The target is peptide deformylase from Bacillota.

Target sequence: MIKNLVHDPIFLAGKAEVSTKEDPPIVQDLLDTLMAHKDSCVGMAANMSGVKKRISAFLDKSGRVPVYTVMLNPEIIKKDGAYNTEEGCLSLLGGQRPCKRYKSIKVKYQTMEMQNRIKTYTSWTTQIIQHEIDHCNGILI

Starting minibinder sequence: NEHENMIEREVVFDAKTEREAEEIVKKIENFAEDNDAIKEAEIEREGSRVIFRFRIERDSEETADELIEKLRKLL

In silico complex, binder last:
């Protein structure tokens, strides 16, 4: 189901809870909401769709064909190649905000089936993944 | 193009108990985290069985067989 975006900074600044095997309905709502905003949004965390769970979804261009990828409980375990940039968020007013990002990250996460994954990202998608993990951590970016 | 330059391997570990399999999962996770050659890892546990799938670049300095040998020595 498509959800209204959350704009309340107090809600968005709260840390998200660990995601579990019961959360596929929340993942589907997140995906539906992200795809409804595809013209202006390439990634979204579950707090933006109304639920403070550690779930991110994003347009993944790291492979041969762009696909939507879901990460449960994502964590950056290695990072390299720092750079400064600016990023926007549909849930936040005021346009783009400055931030520090990494060209390469190693991410540990779980699938909707709660299977463990570790993957190194070095593409355009890498910045998006970092942005959505910040949302899971209650960072207003 | 990037997945065409990758080598994928699967290794299965059968533990005596679920607790031993959980310990094996943690060791494999640490191994995959610590080795930069491992670009992608999938770790599944089915009771006392652990399934580890990983990908390295075809031109990796460490081969898949060398990485499997290192892992077996840790377990």
């Amino acid at each position: 189901m498509i959800k209204n975006l959350v704009h309340d900074p107090i809600f968005l600044a709260g840390k998200a809870e660990v995601s579990t095997k019961e959360d596929p309905p929340i993942v589907q709502d997140l995906l539906d909401t992200l795809m409804a905003h595809k013209d202006s949004c390439v990634g979204m965390a579950a707090n933006m769709s109304g639920v403070k769970k550690r779930i991110s979804a994003f347009l993944d261009k790291s492979g041969r064909v762009p696909v939507y990828t879901v990460m449960l409980n994502p964590e950056i375990i290695k990072k390299d190649g720092a750079y400064n940039t600016e990023e926007g968020c549909l849930s936040l007013l005021g346009g783009q905000r400055p931030c520090k990002r990494y060209k390469s990250i190693k991410v540990k996460y779980q699938t909707m089936e709660m299977q463990n994954r570790i993957k190194t990202y070095t593409s355009w998608t890498t910045q998006i993944i970092q942005h959505e993990i910040d949302h899971c951590n209650g960072i207003l970016i | 193009n990037e997945h065409e330059n990758m080598i994928e391997r699967e290794v299965v570990f059968d533990a005596k108990t679920e607790r031993e399999a959980e310990e094996i999962v943690k060791k494999i996770e640490n191994f995959a985290e610590d080795n930069d050659a491992i670009k992608e890892a999938e770790i599944e546990r089915e009771g006392s069985r652990v399934i580890f799938r990983f990908r390295i670049e075809r031109d990796s300095e460490e081969t898949a067989d060398e990485l499997i040998e290192k892992l077996r020595k840790l377990l």

All structures and binding outcomes here are predictions drawn from a modeled interface, not measurements.

The first variant carries the binder mutations A32->Y/A41->R and is predicted to bind far worse than the starting design. Originally, the backbone of helix residue A32 hydrogen-bonds to target K106, while A41, in the binder's second strand, pairs backbone to backbone with target I118. The variant has no reliable bound position. Large side chains may obstruct these close approaches, though neither mutation can be blamed alone. The starting design remains the current lead.

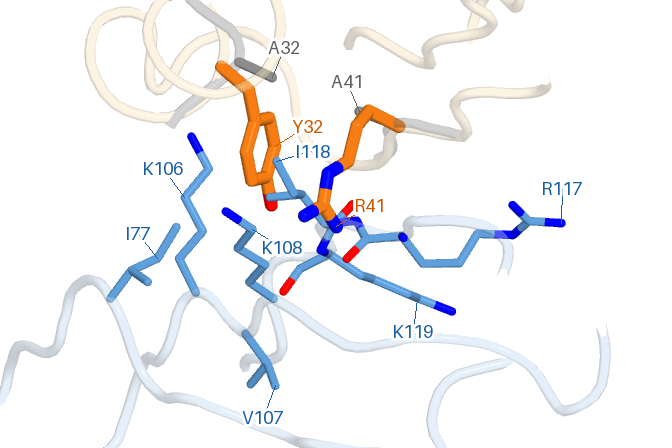
A32->Y/A41->R laid onto the earlier pose near target K106, K108 and I118, with old side chains gray, new ones orange and target residues blue. Throughout, dashed lines are the polar contacts of just the one model drawn; the text counts only contacts that most of the models share.

With H3->Y, predicted binding is essentially unchanged. The histidine, in the binder's N-terminal loop, rests against target R64 and hydrogen-bonds to it. Tyrosine instead lies against target G63 and bonds to target K119, and the backbone of binder I38 gains a hydrogen bond to target K106. The exchange appears to be an even one, and it is not kept.

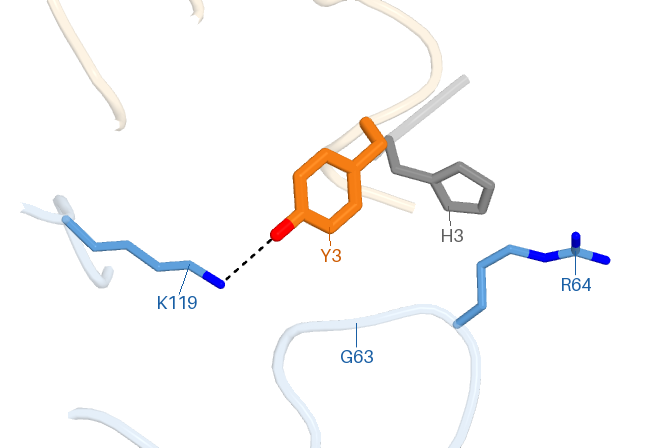
H3->Y with target G63, R64 and K119.

Predicted binding is reduced by N1->H/K39->G. Binder N1 only grazes target R64; histidine there finds no lasting partner, and binder H3 stops resting on that arginine. Glycine at position 39 preserves the backbone pairing with target T120. Its flexibility may make the strand costlier to hold in shape, but that effect cannot be separated from the change at the terminus.

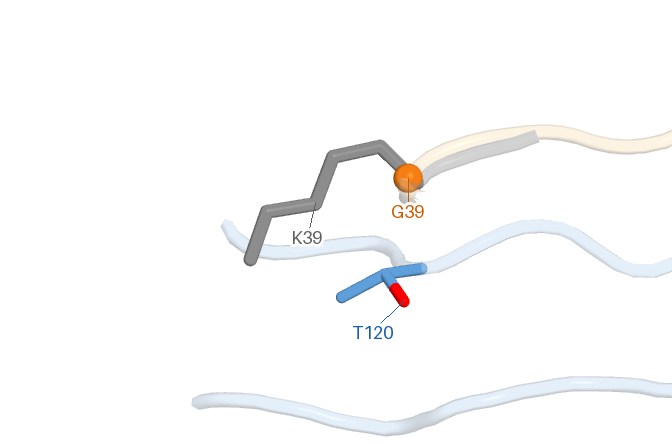
K39->G with target T120.

The variant D34->T/E40->K is predicted to bind much worse. In the current lead, the backbone of binder D34 bonds to target K78 and binder E40 lies against target K119; after mutation, the binder cannot be placed with confidence. One plausible cause is repulsion between the new lysine and target K119, although threonine, a poor helix former, could also contribute.

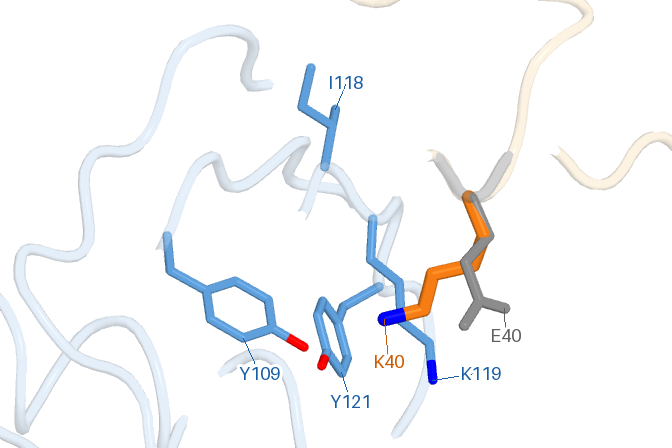
E40->K laid onto the earlier pose, with target Y109, I118, K119 and Y121.

I56->V leaves predicted binding about the same and is not retained. Neither side chain at this position in the binder's third strand keeps up any contact with the target. Binder H3 loses its packing against target R64, which suggests that this contact is worth little.

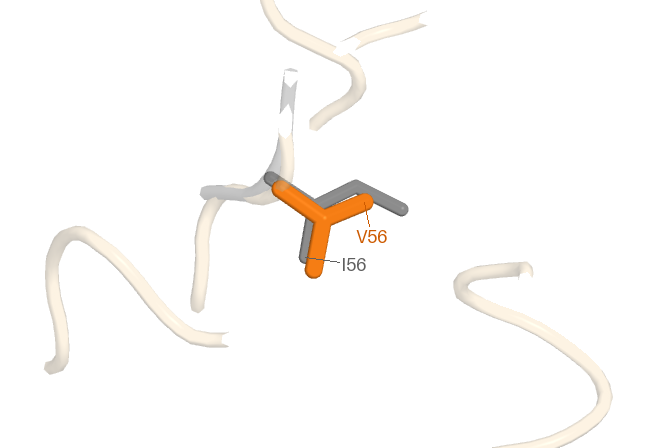
I56->V, with no target residue near enough to be drawn.

For E4->F/I38->S, predicted binding is sharply reduced. Both are loop positions with only glancing contacts, binder E4 with target R64 and binder I38 with target K106 and T120, yet the variant yields no dependable complex. Those contacts do not explain so large a loss. Isoleucine may support the loop leading into the binder's second strand in a way that small, polar serine cannot.

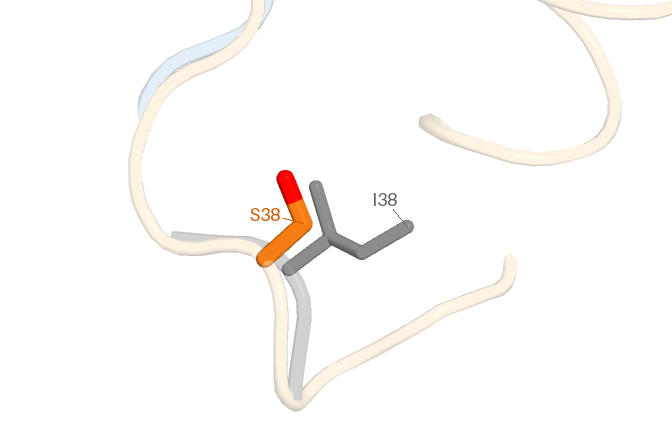
I38->S, with no target residue within drawing range.

A32->V makes no appreciable difference to predicted binding. Valine keeps the backbone bond to target K106 and reaches target I118, as binder E29 now does too. However, two hydrogen bonds disappear, from binder E29 to target N116 and from the backbone of binder E33 to target K106, along with the packing of binder H3 against target R64. Gains and losses seem to cancel, and alanine stays.

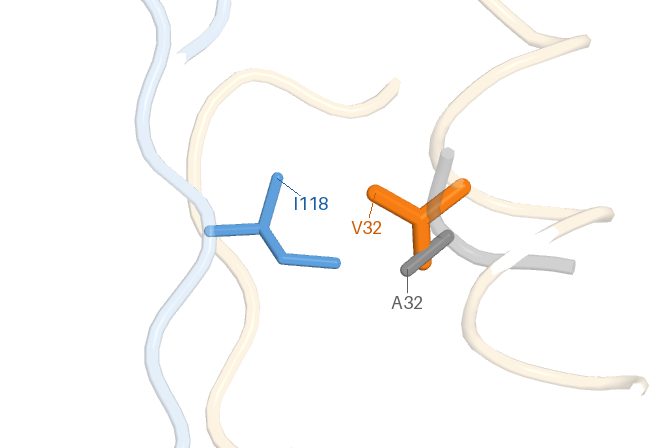
A32->V with target I118.

With A32->L/A41->I, the design is predicted to bind far worse. The alanines' backbone bonds to target K106 and I118 give way to an uncertain binding arrangement. Hydrophobic replacements thus fare as poorly as tyrosine and arginine, which points to bulk as the shared problem. Valine fits at position 32, but that does not establish whether the longer leucine does.

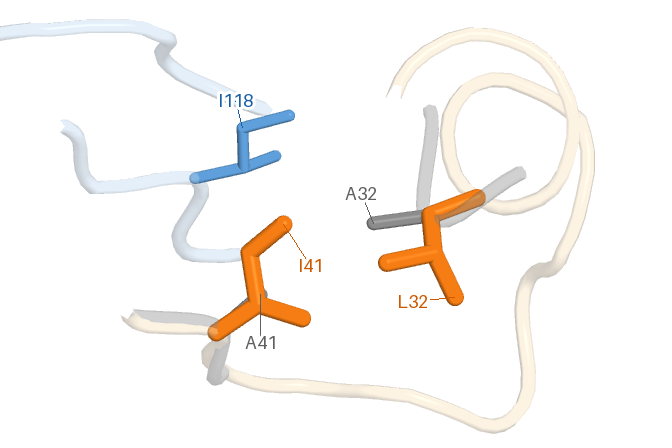
A32->L/A41->I with target I118.

Predicted binding is improved by D34->E/E40->F, and this variant becomes the current lead. Binder E34 keeps the backbone bond to target K78. Where binder E40 touched only target K119, phenylalanine lies against both R117 and K119 of the target. Binder I38 also gains a backbone bond to target K106, and binder E42 meets target Q115. Arginine and lysine have long hydrocarbon stems on which an aromatic ring can rest, a plausible source of the gain, although neither mutation is tested alone.

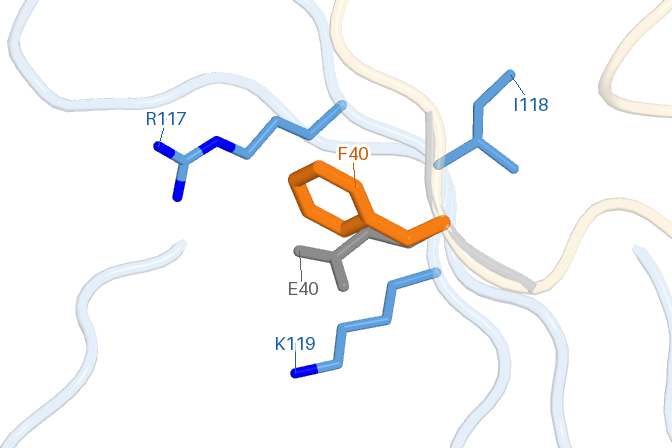
E40->F with target R117, I118 and K119.

The variant E33->I/E42->D is predicted to bind better and takes over as the current lead. At helix position 33, isoleucine gives up a salt bridge to target K108 but touches target I118 as well as I77, keeping the backbone bonds to target K78 and K106. A nonpolar side chain seems well matched to these two target isoleucines. Binder D42 holds the salt bridge to target R117 while losing its packing against target Q115 and R117, and the backbone of binder I43 gains a bond to that glutamine.

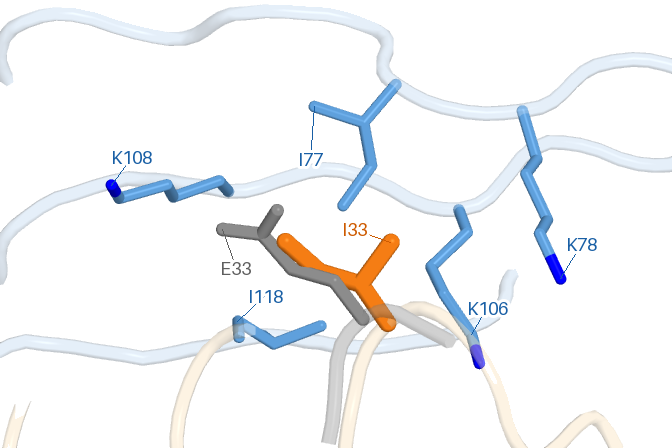
E33->I with target I77, K78, K106, K108 and I118.

E2->Y greatly reduces predicted binding. The glutamate, near the binder's N-terminus, only brushes target S62 and K119, and tyrosine makes no persistent contact. The bond from binder I43 to target Q115 is also lost. These modest changes do not account for the size of the drop, though removing a negative charge near a basic surface may play a part.

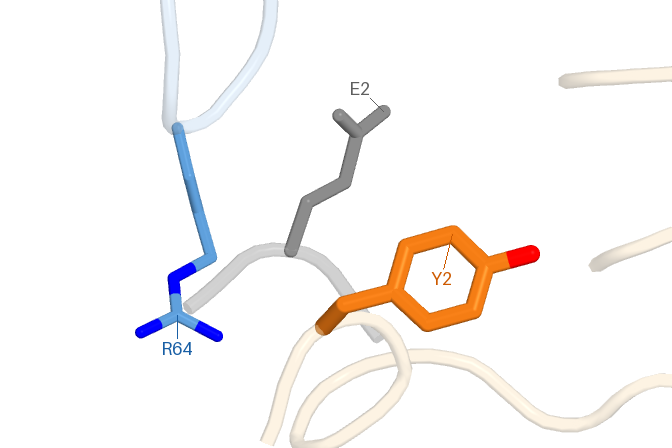
E2->Y near target R64, with the old binder laid onto the new pose.

After the reversion D42->E, predicted binding is about the same, and the current lead keeps aspartate. Both acids form the salt bridge with target R117, and the longer glutamate adds packing against it to no evident benefit. Since the two are interchangeable here, the earlier gain from E33->I/E42->D most likely comes from the isoleucine.

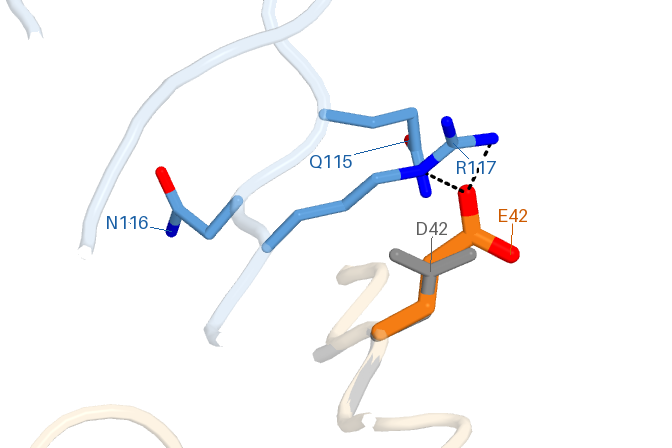
D42->E with target Q115, N116 and R117.

The pair V25->A/I43->E is predicted to bind much worse. In the current lead, binder I43 pairs with the backbone of target N116 and bonds to target Q115, while binder V25, on the helix, just reaches target N116. No trustworthy placement emerges for the variant. Shrinking one hydrophobic side chain and charging another may loosen the packing that holds the binder's helix and strand in position.

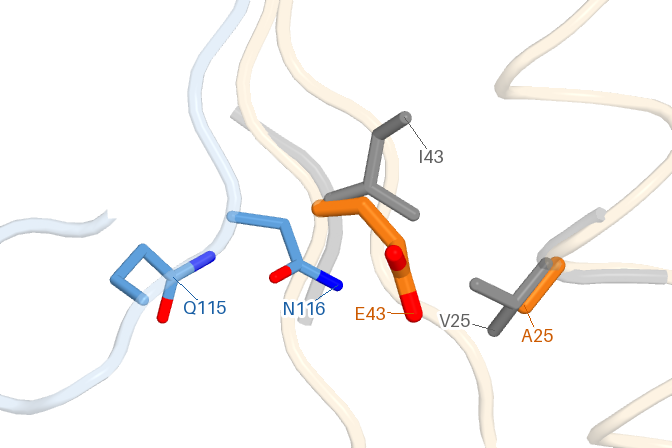
V25->A/I43->E laid onto the earlier pose, with target Q115 and N116.

With A41->P alone, predicted binding falls steeply, and the bound arrangement becomes uncertain. Alanine sits in the middle of the paired strand, backbone-bonded to target I118. Proline has no amide hydrogen to donate and its ring restricts the main chain, so it probably interrupts the pairing.

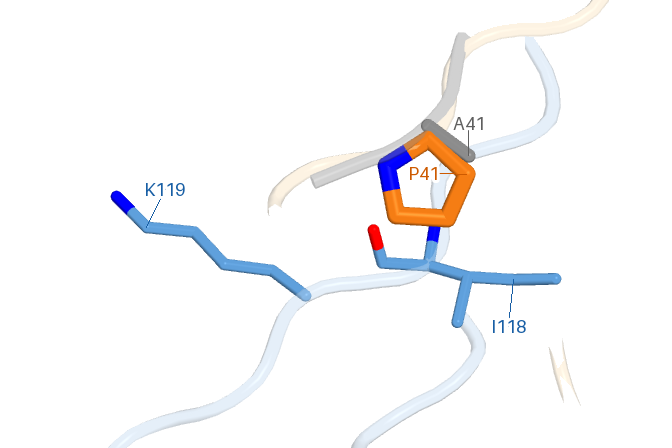
A41->P laid onto the earlier pose, with target I118 and K119.

Predicted binding is greatly reduced for A41->H/I43->V. The original residues pair with the backbones of target I118 and N116, respectively, whereas the variant does not settle convincingly on the target. Both replacements can in principle make those bonds, so the likely trouble lies in the side chains: crowding by histidine, weaker packing by valine, or both.

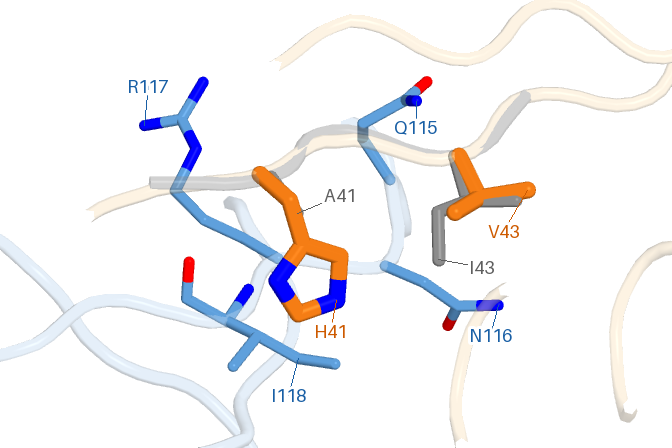
A41->H/I43->V laid onto the earlier pose, with target Q115, N116, R117 and I118.

The variant E2->S is predicted to bind worse. Serine keeps a faint contact with target S62 but not with target K119. Binder N1 no longer rests on target R64, and binder I43 loses its bond to target Q115. The penalty is milder than with tyrosine, but losses with both a small and a large neutral residue suggest that the charge of E2 helps, perhaps through longer-range attraction.

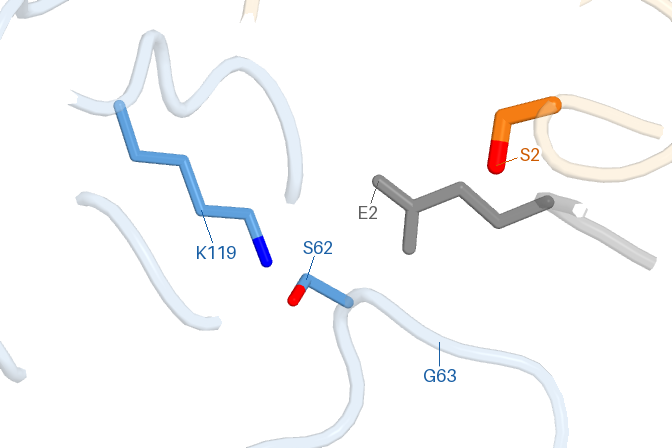
E2->S with target S62, G63 and K119.

F40->S/A41->E lowers predicted binding by a wide margin and leaves no well-defined complex. Serine lacks the ring that lay across target R117 and K119, and glutamate brings bulk and charge to the position paired with target I118. Either change could be damaging, and their effects cannot be separated.

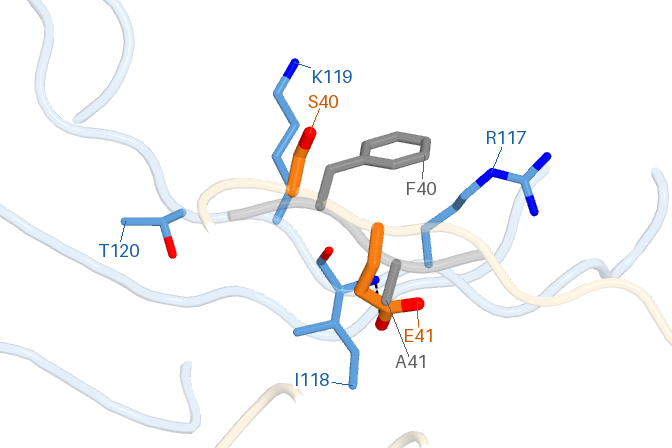
F40->S/A41->E with target R117, I118, K119 and T120.

With E29->M, predicted binding is improved, and the mutation is kept. On the binder's helix, glutamate formed a salt bridge with target K108 and a hydrogen bond with target N116; methionine nestles against both residues instead. Exposed polar bonds compete with water, so a flexible nonpolar side chain may gain more by covering the same surface. The bond from binder I43 to target Q115 disappears here too, so its loss alone is unlikely to explain the results at position 2.

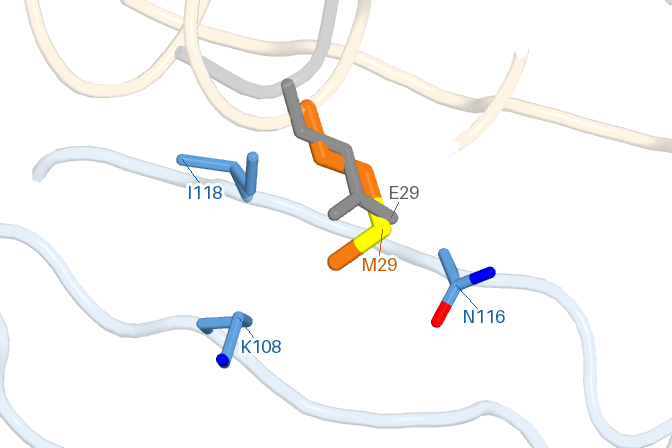
E29->M with target K108, N116 and I118.

This last variant is the best design overall. It carries E29->M/E33->I/D34->E/E40->F/E42->D, has a confidently modeled interface, and is predicted to bind far better than the start.

Final sequence: NEHENMIEREVVFDAKTEREAEEIVKKIMNFAIENDAIKFADIEREGSRVIFRFRIERDSEETADELIEKLRKLL

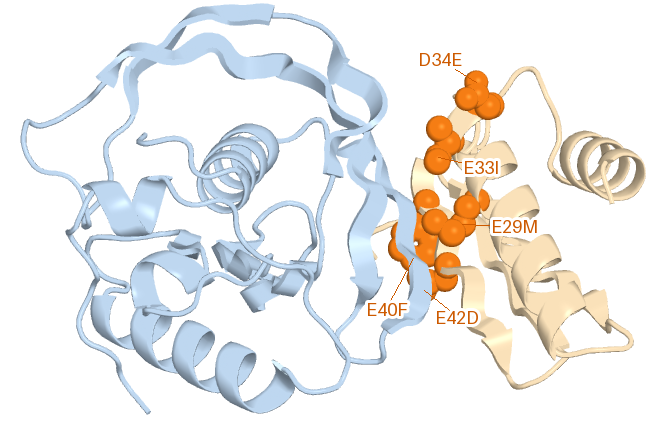
The whole final complex, with the target pale blue, the binder pale orange and the side chains that differ from the start as orange spheres.

The predictions favor a binder that lays a strand alongside the target's own, with binder K39, A41 and I43 pairing backbone to backbone with target T120, I118 and N116. Along that strand, the favored design has an aromatic ring at position 40 against target R117 and K119, a small alanine at 41, and an acid of either length at 42 for target R117. On the binder's helix, nonpolar side chains are preferred even at the cost of salt bridges: methionine at 29 against target K108 and N116, and isoleucine at 33 against target I77 and I118. Alanine or valine serves at 32. The helix end and following loop offer backbone hydrogen bonds to target K78 and K106, and binder D36 adds a salt bridge to target K78.

The predictions disfavor proline at binder position 41 and neutral replacements for binder E2. On the less direct evidence of paired mutations, they also argue against enlarging binder positions 32 and 41 together, placing glycine at 39 or lysine or serine at 40, and giving up the hydrophobic side chains of binder V25, I38 and I43, which may hold the binding surface in shape.